User: The target is a thioesterase from Gammaproteobacteria, and the binder is a nanobody.

Target sequence: MYSQTIQPRFNETDALGHINNTVVAAWFEGCRDPLFRLFTPELNPAQWRLILAKFSVEFHAELFYGEPVEIRTWVSRVGTSSFDVSQQAWQLGKHCASGVAVMVHYDFNAKQSAALTETLKAQLLAL

Starting nanobody: QVQLQESGGGLVQPGGSLRLSCAASGTDIRLNLMGWYRQAPGKERELVASINSDGYTAYAESVEGRFTISRDNVKNTLYLQMNSLKPEDTAMYYCRDFNEDSWGQGTQVTVSS

Co-folded model of the target and the binder:
Amino acid sequence: MYSQTIQPRFNETDALGHINNTVVAAWFEGCRDPLFRLFTPELNPAQWRLILAKFSVEFHAELFYGEPVEIRTWVSRVGTSSFDVSQQAWQLGKHCASGVAVMVHYDFNAKQSAALTETLKAQLLAL
Amino acid sequence: QVQLQESGGGLVQPGGSLRLSCAASGTDIRLNLMGWYRQAPGKERELVASINSDGYTAYAESVEGRFTISRDNVKNTLYLQMNSLKPEDTAMYYCRDFNEDSWGQGTQVTVSS
Repeated sequence: MYSQTIQPRFNETDALGHINNTVVAAWFEGCRDPLFRLFTPELNPAQWRLILAKFSVEFHAELFYGEPVEIRTWVSRVGTSSFDVSQQAWQLGKHCASGVAVMVHYDFNAKQSAALTETLKAQLLAL
Repeated sequence: QVQLQESGGGLVQPGGSLRLSCAASGTDIRLNLMGWYRQAPGKERELVASINSDGYTAYAESVEGRFTISRDNVKNTLYLQMNSLKPEDTAMYYCRDFNEDSWGQGTQVTVSS
């Protein structure tokens, strides 16, 4: 598990004075770079090896402007060629949101999924 | 010197349950990434489950929802609760400390009718 701190921006608030729910998905995506580097160390899009097959976000409490948000990221499932990235948003010690992204290891040249080696699985788990 | 010793394997019917234990010495498992692997005859060892120092868990797709990894930090012991066992779960099961790159000797699990 690794964590990253996000400073909410004023333009991320909604008309109700809370952080817009759609922003949380963007925060989760932006916190996956350490994971992406295991497959594409330079983060070069021409050498990309991952497809996002599905993601979901659940909201448990409101997030507010003016206080930092901690994004926690870990791998929660490993399959033959896919894995789940689980994420949480925490603010002021409160678990405000949860996310799961299903990532597929993919060979864009061969246009097919690629197996996760046991080495890659161990690296994903050690993040 | 790190030592990992598995126990709790045996013969069980399909649909049955079994709990594996891994007693650790020479390492503090609460600080480490710990895991269970299995090896069926003629196959490579594969990851089954892991638990990190923060208590977050991961599972192989083949065992998700059926197996639960846990630890007792006081006893310095790692567990694998295996429910709804299937014949394809038949394997030698190994405990691993990822930080020490250490393995136990294994415990056999056999699921047959």

Where does it sit?

Advisor: Against target strand residues R72, W74 to V78 and Q88, loop residues M1, G79 and T80, and helical residues E118, A122, L125 and A126. Numbering is sequential along each chain, with no antibody scheme. All structures and outcomes here are computed, with nothing measured in a lab.

User: Each trial changes the parent, the best design so far. The binder's D28, in CDR1, has no steady target contact. Is D28->S a predicted gain, loss or neutral for binding?

Advisor: A predicted loss. Serine makes no steady contact either, but the backbone hydrogen bond from binder L47 to target E118 disappears, so the effect may be indirect.

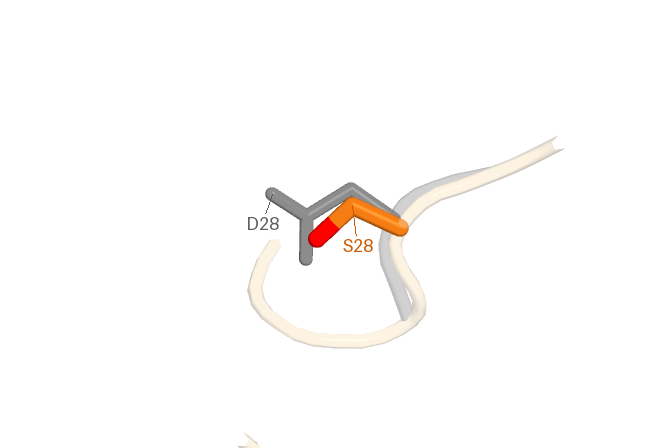
D28->S, with no target residue near enough to draw; close-ups show old side chains in gray, new ones in orange and target residues in blue. Each close-up shows one of several predicted models, with close polar atoms joined by dashes; the description keeps to bonds found in a majority of the models.

User: In CDR2, Y56 rests against target M1 and W74 and hydrogen-bonds to Q88, while Y59 pairs backbones with target S76 and V78. How does Y56->S/Y59->I affect recognition?

Advisor: Predicted recognition suffers greatly, and no reliable bound arrangement emerges. Serine probably cannot span the ring's contacts, though either change could be responsible.

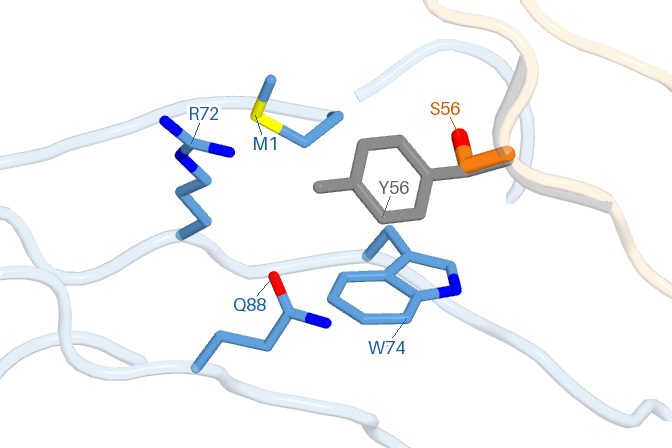
Y56->S, overlaid on the parent's pose, with target M1, R72, W74 and Q88.

User: CDR1's L33 lies against target L125 and A126. Does L33->T/Y56->D, which also replaces that tyrosine, sacrifice binding strength?

Advisor: Yes, predicted strength falls sharply, and the docking becomes uncertain. Both changes put small polar groups against largely nonpolar surfaces, a plausible cause.

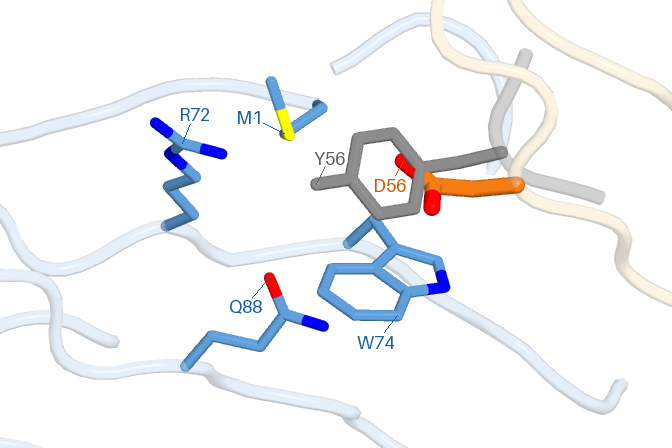
Y56->D beside target M1, R72, W74 and Q88.

User: Briefly, at the same two contacts: L33->Y/Y56->M and binding?

Advisor: Severely impaired in the prediction, with no dependable pose. Tyrosine may crowd the target helix, and methionine lacks the ring and hydroxyl, but their effects cannot be separated.

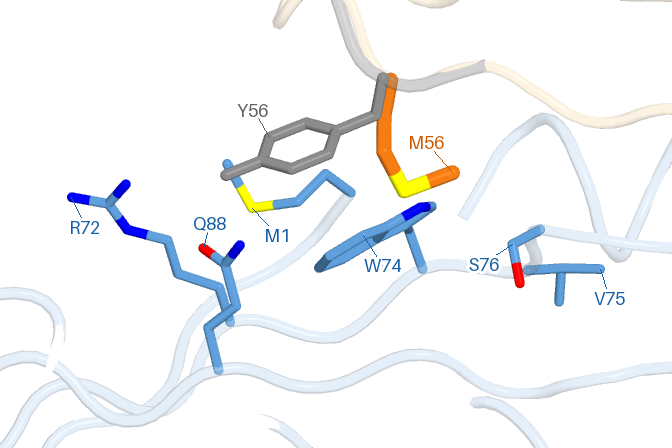
Y56->M, overlaid on the parent's pose, with target M1, R72, W74 and Q88 among its neighbours.

User: What is the binding consequence of Y56->R alone, at the contact with target M1, W74 and Q88?

Advisor: Decline, predicted to be large. The nanobody has no clear placement. Arginine can donate hydrogen bonds, but likely fits the ring's space poorly and brings positive charge near target R72.

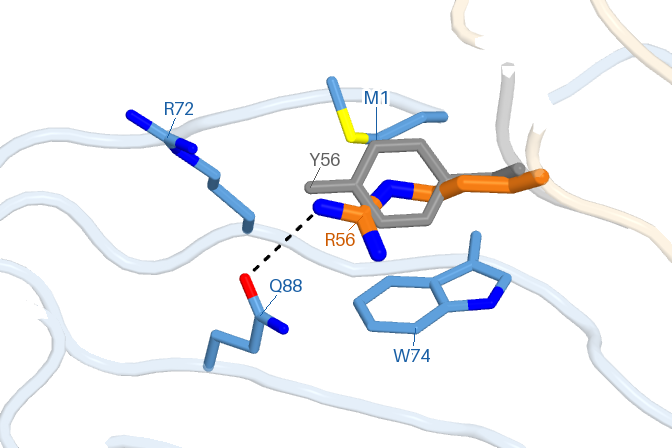
Y56->R beside target M1, R72, W74 and Q88.

User: CDR3's D101 has no lasting target contact. How would you describe the impact of D101->E on binding?

Advisor: Positive, the prediction suggests, so this becomes the parent. Glutamate makes no lasting contact either. Binder E64 no longer sits near the like-charged target D84, which may ease repulsion, but the link to this change is unclear.

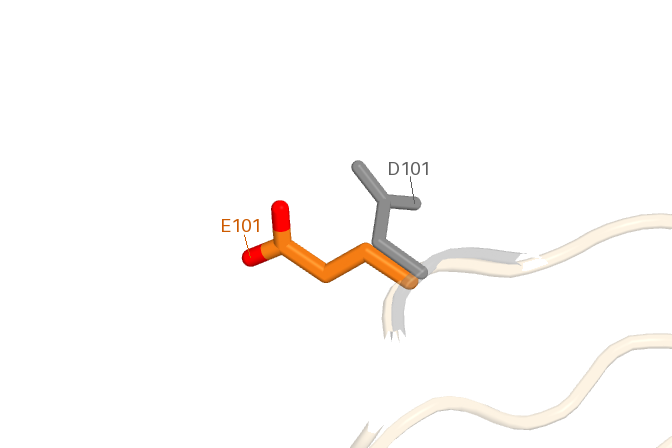
D101->E, with no target residue close enough to show.

User: Y56->G removes the side chain that meets target M1, W74 and Q88. Gain, loss or neutral?

Advisor: A large predicted loss, without a trustworthy pose. Glycine presumably leaves those residues uncovered and loosens the loop.

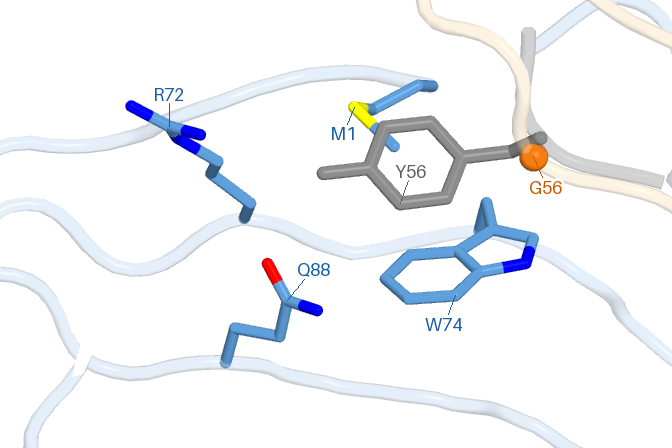
Y56->G beside target M1, R72, W74 and Q88.

User: CDR2's A58 sits against target S76. What does A58->L do to recognition?

Advisor: Modelled recognition suffers badly, and no convincing complex forms. Position 58 adjoins the backbone pairing at Y59, so a bulky side chain may push the strands apart.

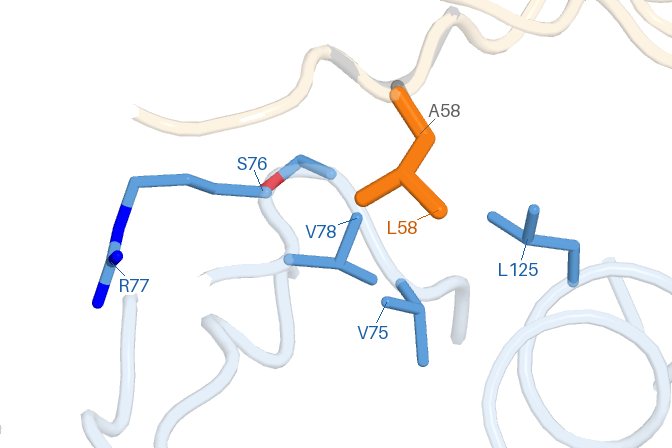
A58->L, overlaid on the parent's pose, with target V75 to V78 and L125.

User: L33 touches target L125 and A126, and Y59 bonds to the backbone of target S76 and V78. Does L33->I/Y59->W sacrifice strength?

Advisor: Yes, predicted strength drops. W59 keeps the backbone bonds, which need no particular side chain. However, I33 touches only A126, and binder E64 loses contact with target R77. Poorer packing may explain it, though neither change is isolated.

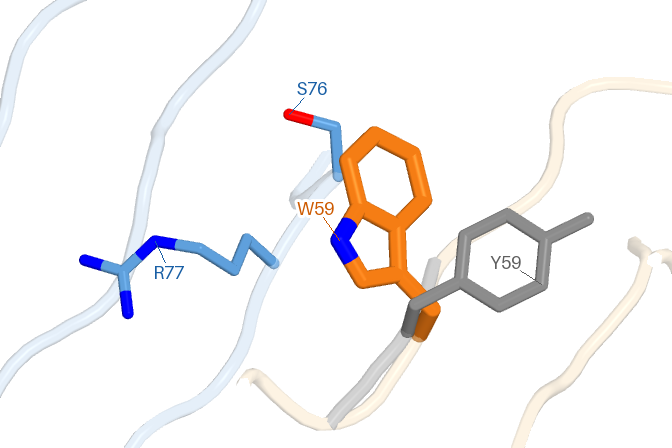
Y59->W beside target S76 and R77.

User: CDR2's D54 touches target M1. Briefly: D54->E and binding?

Advisor: The prediction improves, and this is the new parent, retaining D101->E. E54 still touches M1, and binder Y56 now also presses against target Q88. The extra methylene may let the loop settle more snugly.

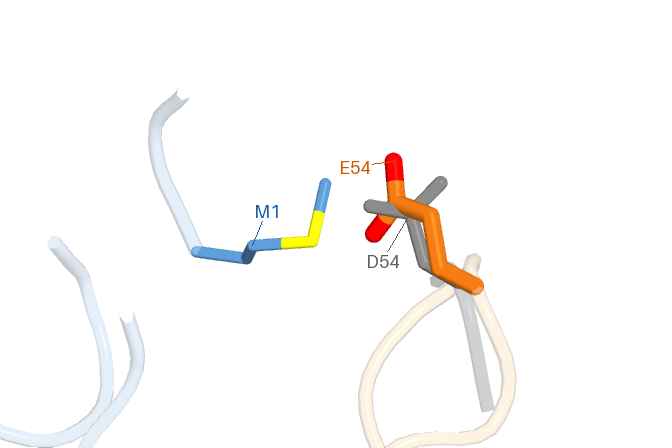
D54->E beside target M1.

User: Back to the alanine against target S76. A verdict on the binding consequence of A58->S?

Advisor: Decline, a steep one in the model, with no settled pose. Serine is barely larger, so its hydroxyl may be costly to bury. Together with leucine's result, this suggests a tight site that prefers a methyl group.

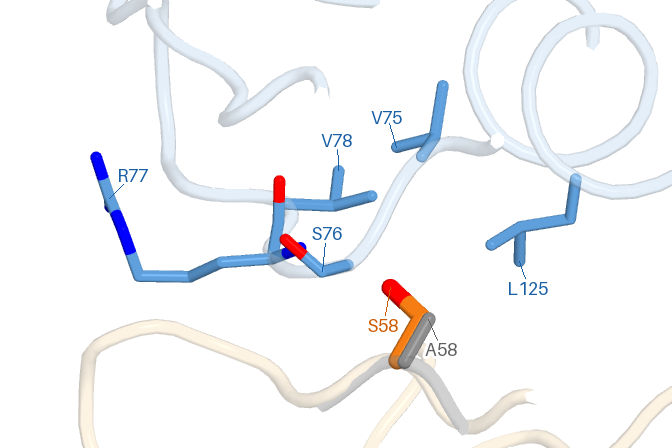
A58->S beside target V75 to V78 and L125.

User: In this parent, Y56 contacts target M1, W74 and Q88 and hydrogen-bonds to R72 and Q88. What is the impact of Y56->I?

Advisor: Strongly negative, by prediction, and the binding position is unresolved. Hydrophobicity alone seems insufficient, since isoleucine offers neither a flat ring nor a hydroxyl.

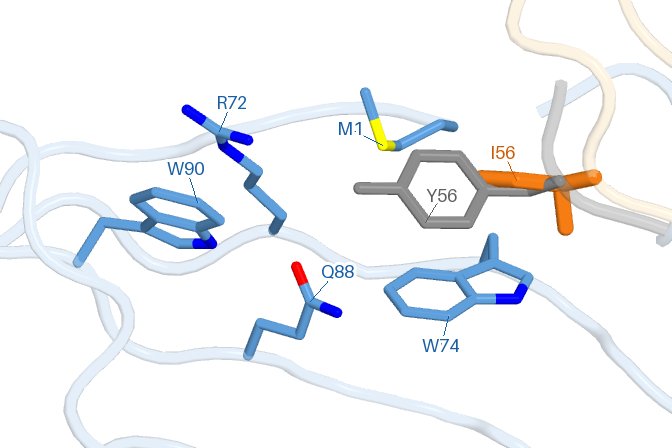
Y56->I beside target M1, R72, W74, Q88 and W90.

User: CDR2's T57 only grazes target W74, V75 and S76, and CDR3's E100 has no steady contact. Is T57->P/E100->R a gain, loss or neutral?

Advisor: A predicted gain, so both changes join the parent. P57 brushes W74 and S76, R100 has no steady contact, and binder Y56 loses its bond to target R72 and its packing against Q88. The contacts don't explain the gain. Proline might stiffen CDR2, but either change could be responsible.

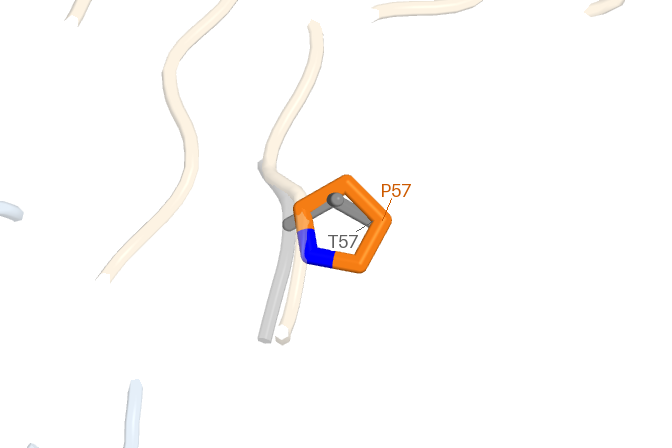
T57->P, with no target residue drawn.

User: CDR3's F98 leans on target A122. How does F98->R affect recognition?

Advisor: Predicted recognition suffers heavily, leaving no credible pose. A charged, flexible side chain is probably a poor cover for this nonpolar spot on the helix.

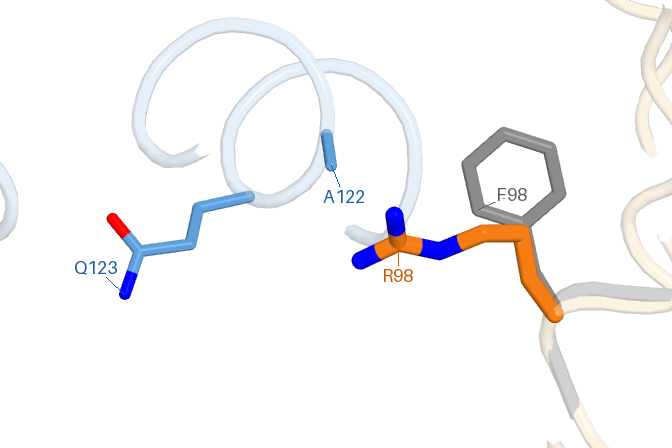
F98->R, overlaid on the parent's pose, with target A122 and Q123.

User: L33 meets target L125 and A126, while P57 skims target W74 and S76. Does L33->V/P57->T sacrifice strength?

Advisor: Yes, a great deal in the prediction, and the pose is uncertain. Threonine was compatible with docking in earlier parents, which casts suspicion on the shorter valine, although this trial doesn't isolate it.

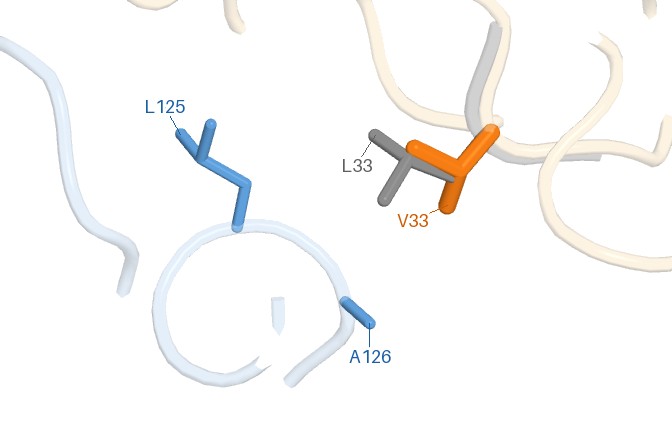
L33->V beside target L125 and A126.

User: Briefly, at the contact with target A122: F98->H and binding?

Advisor: Greatly impaired, the model predicts. H98 holds no steady contact, and binder E46 is no longer near the like-charged target E118, evidently without rescuing the design. As with arginine, greater polarity seems ill-suited here, even in a ring.

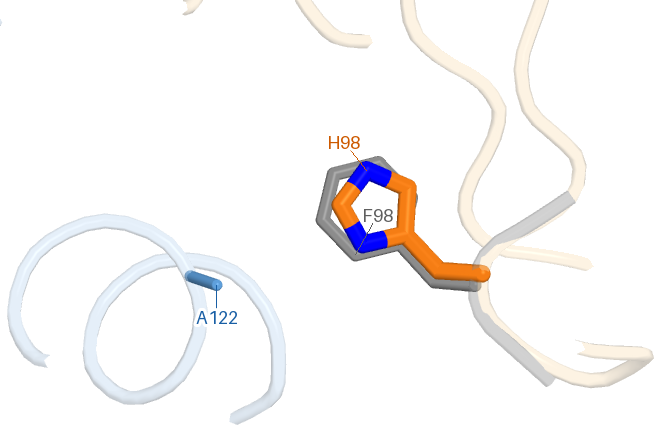
F98->H beside target A122.

User: Which design is best overall?

Advisor: The one carrying D54->E/T57->P/E100->R/D101->E. Its modelled interface is confident, and its predicted binding is far better than the start's.

Final nanobody: QVQLQESGGGLVQPGGSLRLSCAASGTDIRLNLMGWYRQAPGKERELVASINSEGYPAYAESVEGRFTISRDNVKNTLYLQMNSLKPEDTAMYYCRDFNRESWGQGTQVTVSS

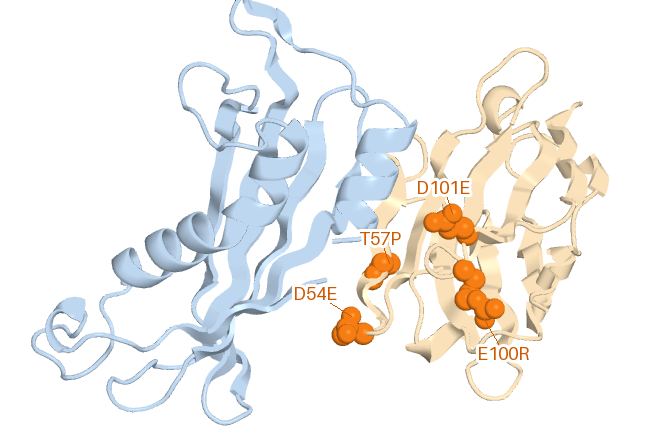
The final complex, with the target in pale blue, the binder in pale orange and the side chains that differ from the start as orange spheres.

User: What does this target want from a binder?

Advisor: Along the target's strands, the predictions favor tyrosine at binder position 56, covering M1 and W74 and hydrogen-bonding to Q88, and alanine at 58 against S76. Binder Y59 and E61 pair with the target backbone, and E61 forms a salt bridge with R77. Glutamate is preferred to aspartate at binder position 54, beside target M1.

On the target's helix, they favor nonpolar cover: binder F98 on A122, L33 on L125 and A126, and L47 on L125. The case for L33 is less certain because it never changes alone, and L47 and E61 are untested.

The predicted gains come from peripheral positions, at 54, at 101, and at 57 and 100 together, though the peripheral D28->S is unfavorable. Above all, the predictions argue against losing the tyrosine at 56, adding bulk or polarity at 58, or putting a polar or charged residue at 98.